The target is the plasmid stabilization system protein ParE from Methylophilus rhizosphaerae.

Target sequence: MQVIFTQGAIDDLSDLKQSLKPELWKTTKKELEDKLKFIEKNPLAQPVPLELQDINSDFRQGLTRYCRIIYEVVEDNIYIYLICNQARDLNAVFFRRMSQHKI

Starting nanobody, numbered sequentially along the chain: QVQLVESGGGLVQPGGSLRLSCAASGFTSGGYTIAWFRQAPGKEREGVSWLRVPLDSTTYVDSVKDRFTISRHNANNTVYLQMNMLKPEDTAIYYCAAARVVSYSVGKIKFDYWGQGTQVTVSS

Backbone model:
């Protein structure tokens, strides 16, 4: 099973890197990498985020101390749609992303 | 449309160093994996080092760990393999390869794009 980053997720990582102090970015990057390794090995073990259960139960989330990864398993692929600060309103961020981005 | 061009191979004495370059073009967006492979005469091609874009995480086979370093330049179009403390066993054609996926299971990645290869010879 393979991890595929959408352009939105790539932009999210760029935004995070620019908004975080270098020390926090270094820690955040490592935690994201570790979570992505876990998701690759256990893609169906992560829960559907509560904010999205009524809208689309196919999306799952992985959490780090600072970030949230929103992804979907489609066939043999794991699509990373969104990476955001946990403090952000997921409903607002997710719906804005889905209305703007084609994968 | 993805194109990979290697350079930097040559003849070097044992204990010496070389830096290989892989100029990559045609990647527009998304995450991908760049890897170096090598093939010695009479042997199967083997993976050596992997770098995953955009987080730039790396993996090495044990035989080159601590001697080789894979890196990506800030311009984002060139991936390097710095090879130090070279041994005769490192003699091979080195290939740059790319896949439009990010994977931490390096043995399971199918690489669709390959460079032409560059010869590295370690001999006294």
């Amino acid at each position: 099973m393979q991890v595929i980053f959408t352009q939105g997720a790539i932009d999210d990582l760029s935004d995070l890197k620019q908004s975080l102090k270098p020390e926090l970015w270094k820690t955040t990057k490592k935690e994201l990498e570790d979570k992505l390794k876990f998701i690759e090995k256990n893609p169906l073990a992560q829960p559907v985020p509560l904010e999205l259960q009524d809208i689309n139960s196919d999306f799952r989330q992985g959490l780090t101390r600072y970030c949230r990864i929103i992804y979907e398993v489609v066939e043999d692929n794991i699509y990373i749609y969104l990476i955001c600060n946990q403090a952000r309103d997921l409903n607002a961020v997710f719906f804005r992303r889905m209305s703007q981005h084609k994968i | 449309q993805v194109q990979l061009v290697e350079s930097g191979g040559g003849l070097v004495q044992p204990g010496g160093s070389l830096r290989l370059s892989c100029a990559a073009s045609g990647f527009t967006s998304g995450g991908y994996t760049i890897a170096w492979f090598r093939q010695a005469p009479g042997k199967e091609r083997e993976g050596v080092s992997w770098l995953r874009v955009p987080l730039d995480s790396t993996t090495y086979v044990d035989s080159v760990k601590d001697r080789f370093t894979i890196s990506r330049h800030n311009a984002n179009n060139t991936v390097y393999l710095q090879m130090n403390m070279l041994k005769p066993e490192d003699t091979a054609i080195y290939y740059c390869a790319a896949a439009r996926v990010v994977s931490y299971s390096v043995g399971k990645i199918k690489f669709d794009y390959w460079g032409q290869g560059t010869q590295v010879t370690v001999s006294s």

None of these binders has been made or assayed, so every structure and outcome is a computed prediction.

## Variant 1

Q: What does glutamine in place of the binder's Val102, in CDR3, do?

A: The variant is predicted to bind worse than the starting design. Val102 forms a backbone hydrogen bond with the target's Val3 and rests against Val3 and Phe5. Glutamine yields no reliable pose, and is probably too polar for this hydrophobic patch.

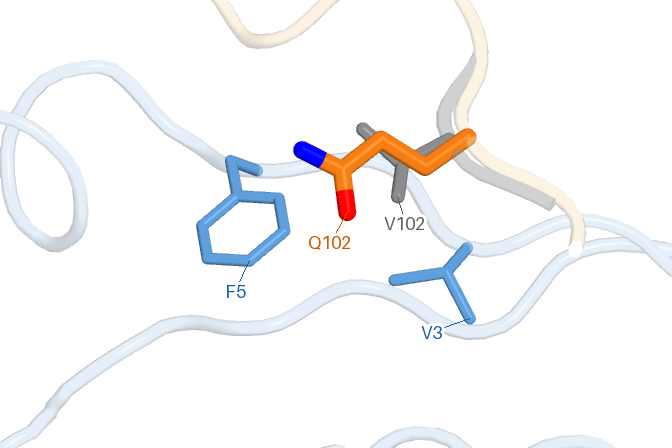
Glutamine (orange) in place of Val102 (gray), with the target's Val3 and Phe5 (blue). Throughout, dashed lines are the polar contacts of just the one model drawn; the discussion ignores those that don't recur across predictions.

## Variant 2

Q: What follows from valine in place of the binder's Gly30, asparagine in place of Leu55 and arginine in place of Ser105?

A: The combination badly underperforms the starting design in silico. Originally, Leu55 in CDR2 nestles among the target's Leu13, Trp25, Lys29 and Glu33. Asparagine may be a poor substitute for that greasy side chain, but with three edits and no dependable pose, the cause stays open.

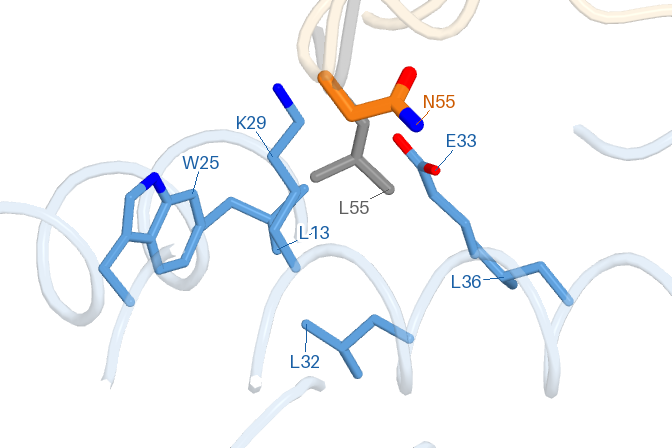
Asparagine in place of Leu55, overlaid on the earlier pose near the target's Leu13, Trp25, Lys29 and Glu33.

## Variant 3

Q: How does the binder fare with arginine in place of Gly30, glycine in place of Ser103 and leucine in place of Tyr104?

A: Predicted binding is worse than at the start. Ser103 normally hydrogen-bonds to the target's Glu40, while the binder's Tyr104 lies along the target helix at Leu36, Lys37 and Glu40. Losing the aromatic ring could matter, though the new pose is uncertain and no edit is isolated.

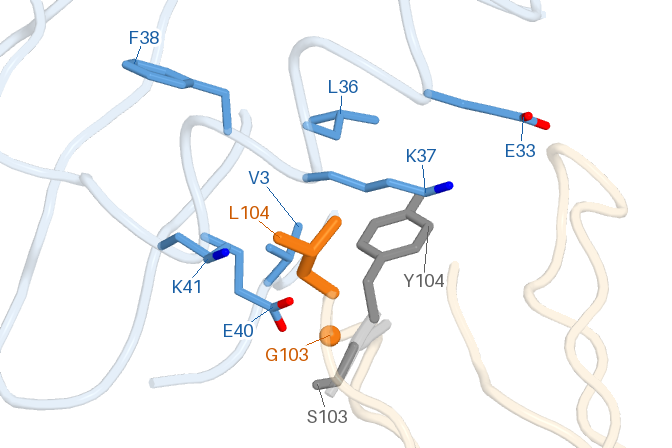
Leucine in place of Tyr104 and glycine in place of Ser103, overlaid on the earlier pose near the target's Leu36, Lys37 and Glu40.

## Variant 4

Q: What about leucine in place of the binder's Ser29, arginine in place of Gly30 and phenylalanine in place of Tyr104?

A: This set is predicted to bind far worse than the starting design. In the original CDR1, Ser29 hydrogen-bonds to the target's Gln7, and Gly30 grazes the target's Phe5, Gln7 and Ile10. The variant cannot be placed with confidence, so contacts do not reveal which edit is costly.

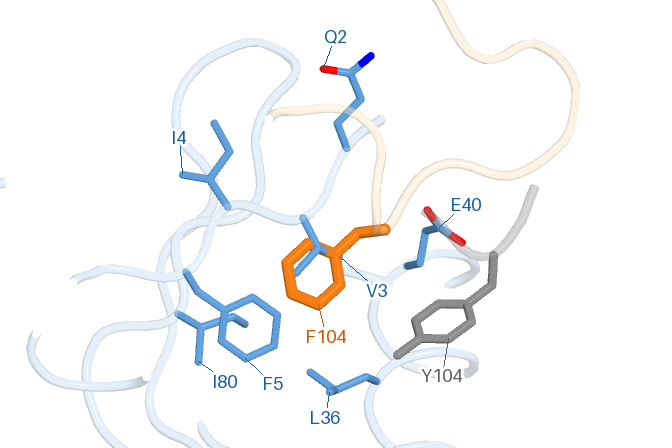
Phenylalanine in place of Tyr104, overlaid on the earlier pose with the target's Val3, Phe5, Leu36 and Glu40.

## Variant 5

Q: Suppose the binder has threonine in place of Gly31, proline in place of Val102 and phenylalanine in place of Tyr104?

A: In silico, it underperforms the start by a wide margin. Gly31 makes only glancing contact, whereas Val102 pairs its backbone with the target's Val3. Proline lacks an amide hydrogen and might disrupt that pairing, but there is no trustworthy pose, and the other edits may contribute.

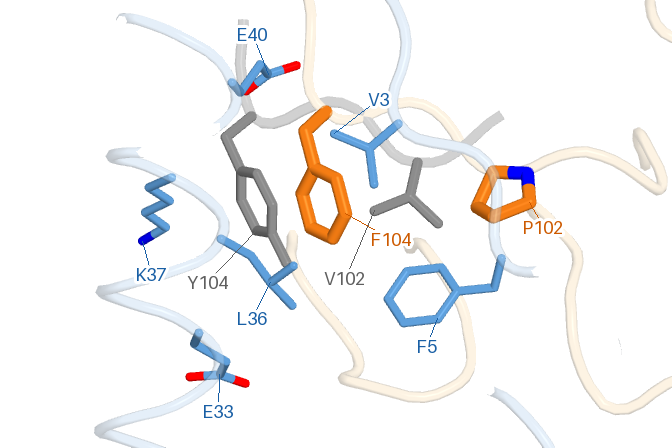
Phenylalanine in place of Tyr104 and proline in place of Val102, with the target's Val3, Phe5, Leu36 and Lys37.

## Variant 6

Q: What is the effect of glutamate in place of the binder's Ser105, in CDR3?

A: Predicted binding is about the same, and the edit is not kept. The serine's backbone hydrogen bond to the target's Glu40 gives way to faint contact with Glu40 and Lys41, suggesting that this bond adds little.

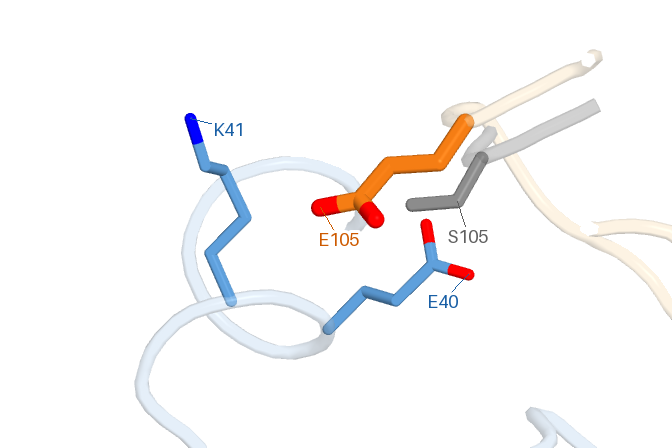
Glutamate in place of Ser105, with the target's Glu40 and Lys41.

## Variant 7

Q: What happens with aspartate in place of the binder's Leu55?

A: The design is predicted to bind far worse than the start. Leucine fits against the target's Leu13, Trp25, Lys29 and Glu33, while aspartate leaves the pose unresolved. A short, negative side chain probably sacrifices hydrophobic contact and may repel Glu33.

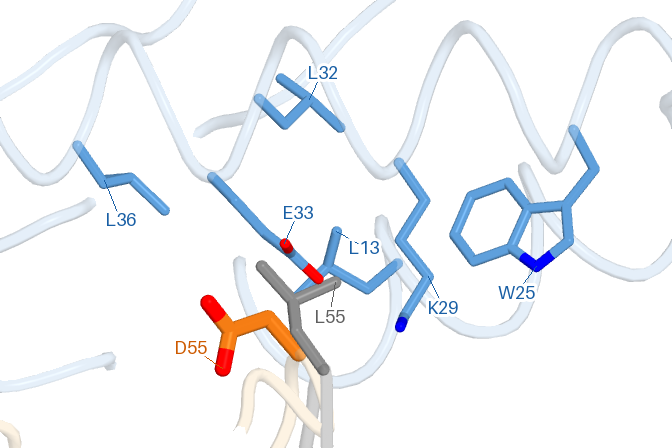
Aspartate in place of Leu55, with the target's Leu13, Trp25, Lys29 and Glu33.

## Variant 8

Q: How does isoleucine do in place of the binder's Tyr104?

A: It underperforms the starting design in silico, with no convincing pose. Isoleucine is hydrophobic, but its branched shape may not cover the target's Leu36 and the carbon chain of Lys37 as a flat ring does.

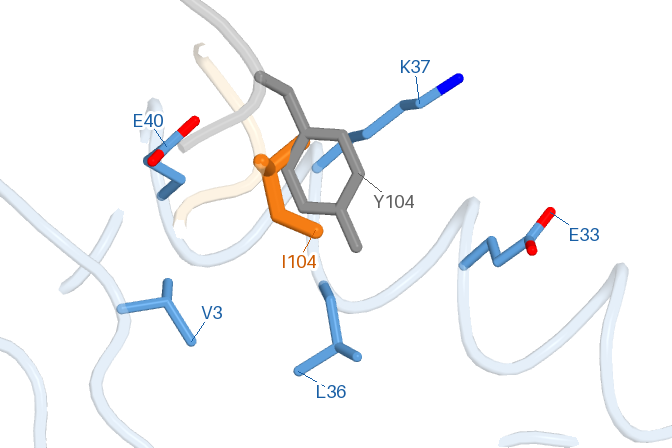
Isoleucine in place of Tyr104, with the target's Leu36, Lys37 and Glu40.

## Variant 9

Q: What comes of tyrosine in place of the binder's Gly30, tryptophan in place of Pro54 and arginine in place of Ser103?

A: Binding is predicted to be much worse than at the start. Pro54 originally sits against the target's Ile10 and Leu13, and the binder's Ser103 bonds to the target's Glu40. All three edits add bulk, so crowding is plausible, but no reliable pose confirms it.

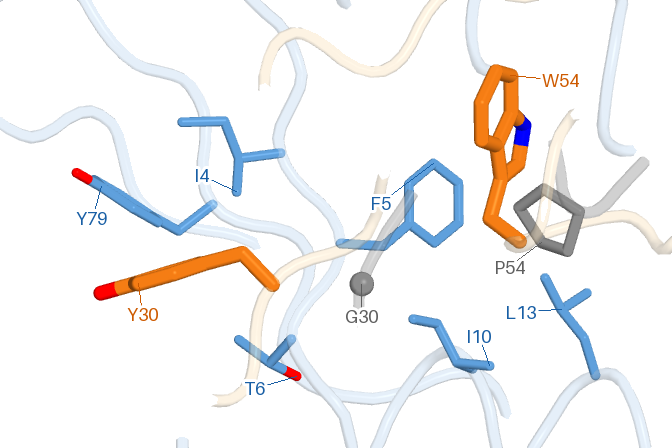
Tryptophan in place of Pro54 and tyrosine in place of Gly30, with the target's Phe5, Ile10 and Leu13.

## Variant 10

Q: What does phenylalanine in place of the binder's Tyr104 do alone?

A: It roughly matches the starting design in silico and is not adopted. The ring still meets the target's Leu36 and Lys37, and the backbone bond to Glu40 survives, although packing against Glu40 is lost. Tyrosine's hydroxyl seems dispensable, which points to the accompanying edits in variants 4 and 5.

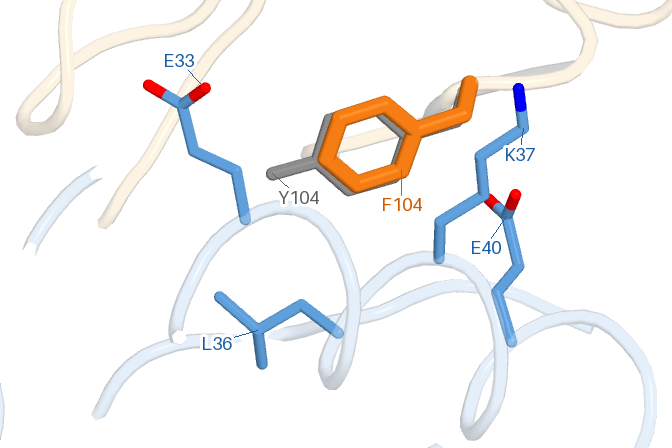
Phenylalanine in place of Tyr104, with the target's Glu33, Leu36, Lys37 and Glu40.

## Variant 11

Q: What if the binder carries arginine in place of Gly31, glutamine in place of Tyr104 and aspartate in place of Ser105?

A: It is predicted to bind far worse than the start, and its placement is unclear. Glutamine removes the ring that covers the target's Leu36 and Lys37. Arginine may also be cramped near the target's Phe5 and Ile10, but the effects cannot be separated.

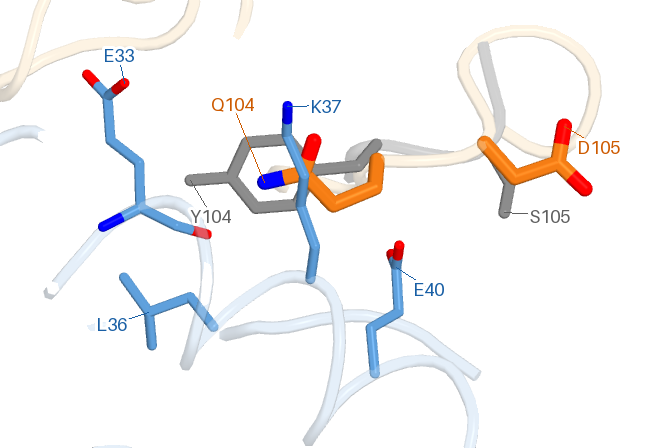
Glutamine in place of Tyr104 and aspartate in place of Ser105, overlaid on the earlier pose near the target's Leu36, Lys37 and Glu40.

## Variant 12

Q: How does tryptophan do in place of the binder's Tyr104?

A: It outperforms the start in silico, giving the best design so far. Like phenylalanine, tryptophan leans on the target's Leu36 and Lys37 and keeps the backbone bond to Glu40. Its broader ring may cover the helix more fully, though the contacts alone do not explain the gain.

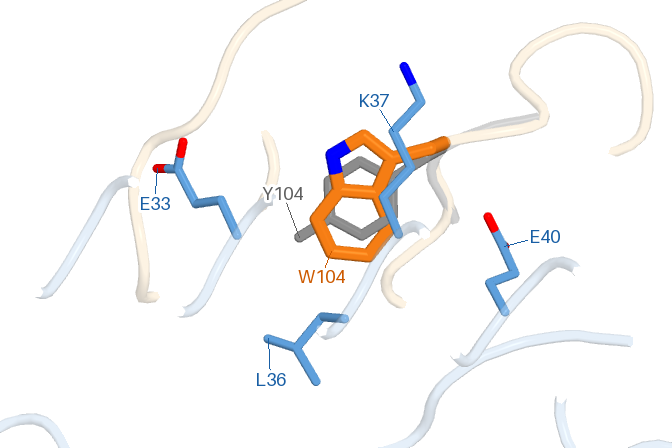
Tryptophan in place of Tyr104, with the target's Glu33, Leu36, Lys37 and Glu40.

## Variant 13

Q: With Trp104 retained, what follows from threonine in place of the binder's Ser29, arginine in place of Gly30 and glycine in place of Ser103?

A: The variant is predicted to bind far better than the best design so far, and all three edits are carried forward. Where Gly30 only skims the surface, Arg30 lies against the target's Ile10, forms a salt bridge with Asp11 and hydrogen-bonds to Ser14. Thr29 loses a faint contact with the target's Gln7, and Gly103 gives up the hydrogen bond to the target's Glu40.

Elsewhere, the binder's Arg52 gains a salt bridge to the target's Glu33, its Pro54 shifts from the target's Ile10 to Phe5, and its Leu55 reaches the target's Leu36. The binder's Ser57 and Val102 stop packing against the target's Glu33 and Val3, respectively. Arg30 is a tempting explanation, but it is never tested alone and also appears in variants 3 and 4, so context probably matters.

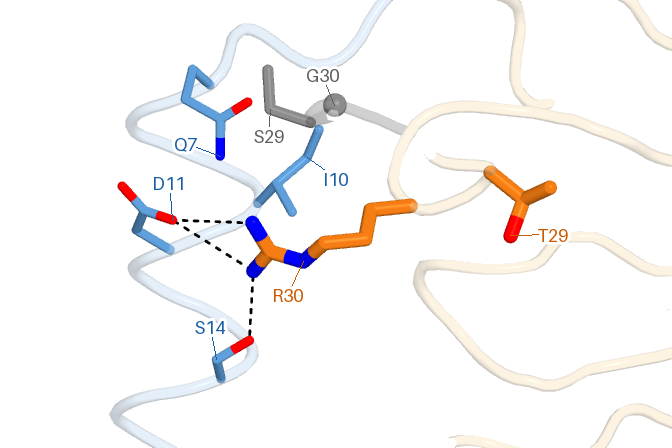
Arginine in place of Gly30 and threonine in place of Ser29, with the old binder overlaid on the new pose near the target's Gln7, Ile10, Asp11 and Ser14.

## Variant 14

Q: What does lysine in place of the binder's Ser57, in CDR2, do?

A: It greatly underperforms variant 13, the best design so far, in silico. Serine there hydrogen-bonds to the target's Glu33, whereas lysine yields no dependable pose. Despite its complementary charge, lysine may be too long for the site.

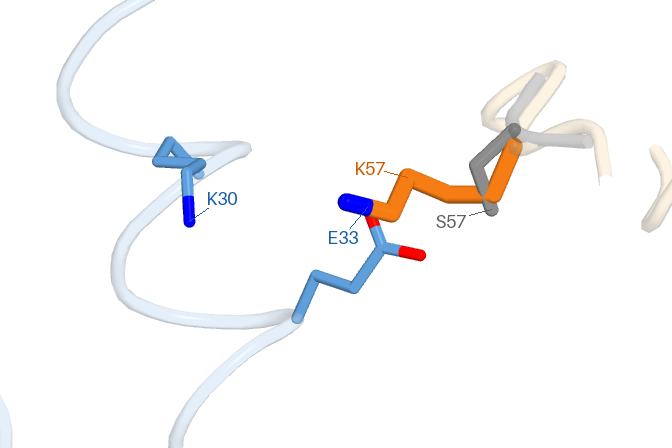
Lysine in place of Ser57, overlaid on the earlier pose near the target's Lys30 and Glu33.

## Variant 15

Q: What about alanine in place of the binder's Arg100, in CDR3?

A: Predicted binding is far worse than for the best design so far. Arginine hydrogen-bonds to the backbone of the target's Phe5, which alanine's methyl group cannot do. The pose becomes uncertain, suggesting that arginine helps anchor the loop.

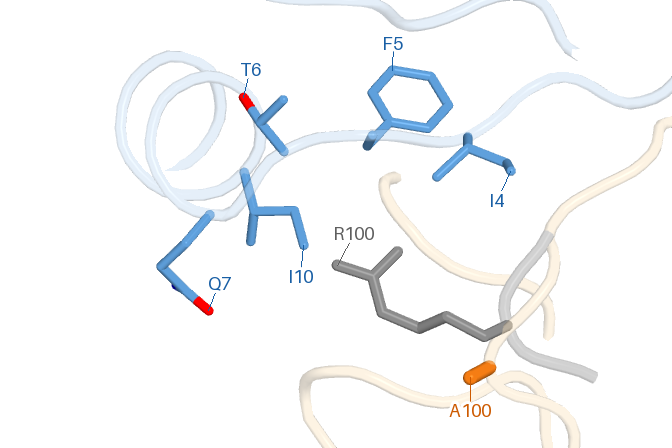
Alanine in place of Arg100, with the target's Ile4, Phe5, Thr6 and Gln7.

## Variant 16

Q: What happens with tyrosine in place of the binder's Arg52, in CDR2?

A: The variant is predicted to bind much worse than the best design so far. Neutral tyrosine cannot reproduce arginine's salt bridge with the target's Glu33, and no clear pose emerges. That charge pairing appears important.

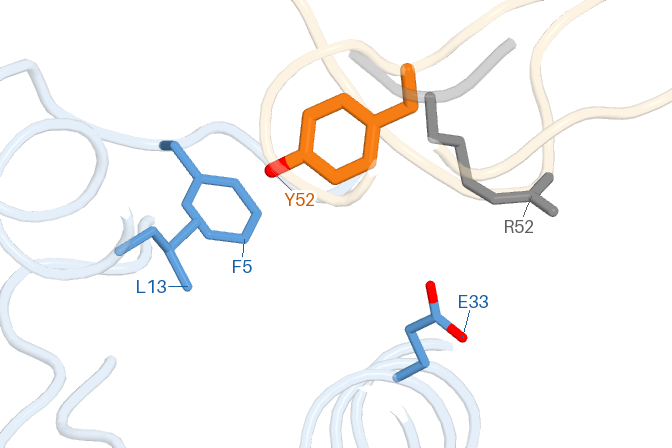
Tyrosine in place of Arg52, with the target's Phe5, Leu13 and Glu33.

## Variant 17

Q: How does methionine do in place of the binder's Pro54?

A: It is about level in silico with the best design so far and is not kept. Methionine extends proline's contact with the target's Phe5 to Ile10 and Leu13, and the binder's Ser105 gains a hydrogen bond to the target's Glu40. However, the binder's Leu55 stops packing against the target's Glu33 and Leu36, so the changes may cancel.

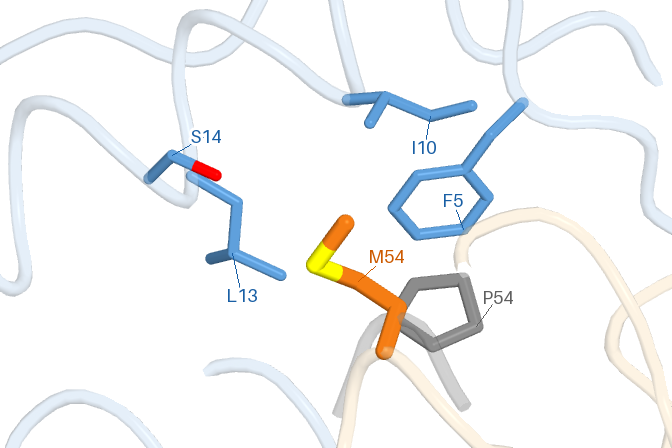
Methionine in place of Pro54, with the target's Phe5, Ile10, Leu13 and Ser14.

## What the predictions favor

The best design overall is variant 13, predicted to bind far better than the start and modelled with a confident interface. It carries Thr29, Arg30, Gly103 and Trp104.

Final sequence: QVQLVESGGGLVQPGGSLRLSCAASGFTTRGYTIAWFRQAPGKEREGVSWLRVPLDSTTYVDSVKDRFTISRHNANNTVYLQMNMLKPEDTAIYYCAAARVVGWSVGKIKFDYWGQGTQVTVSS

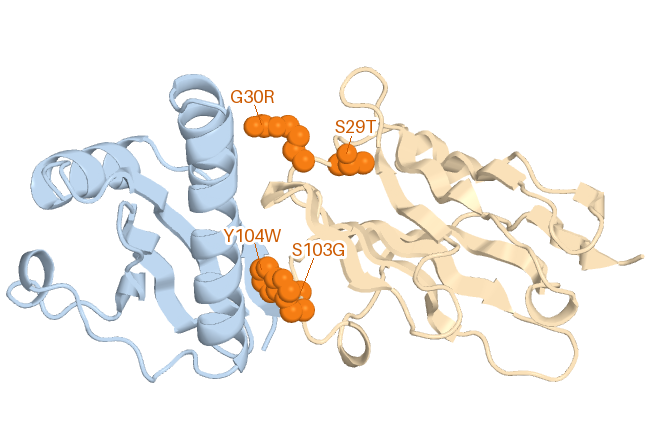
The final complex, with the target pale blue, the binder pale orange and side chains that differ from the start as orange spheres.

The predictions favor an aromatic ring at binder position 104, preferably tryptophan, which in the final model covers the target's Leu36 and Lys37 and hydrogen-bonds to Glu33. They also favor hydrophobic side chains at binder positions 55 and 102, with the backbone of 102 free to pair with the target's Val3.

Around these contacts, the favored binder meets the target's Glu33 with Arg52 and a small, polar Ser57, and holds the target's Phe5 backbone with Arg100. Its Arg30 pairs with the target's Asp11, though a gain appears only alongside Thr29, Gly103 and Trp104.

Methionine at binder position 54 and glutamate at 105 are tolerated without predicted benefit. The predictions argue against aspartate at 55, glutamine at 102, lysine at 57, a nonaromatic residue at 104, and giving up the arginine at 52 or 100.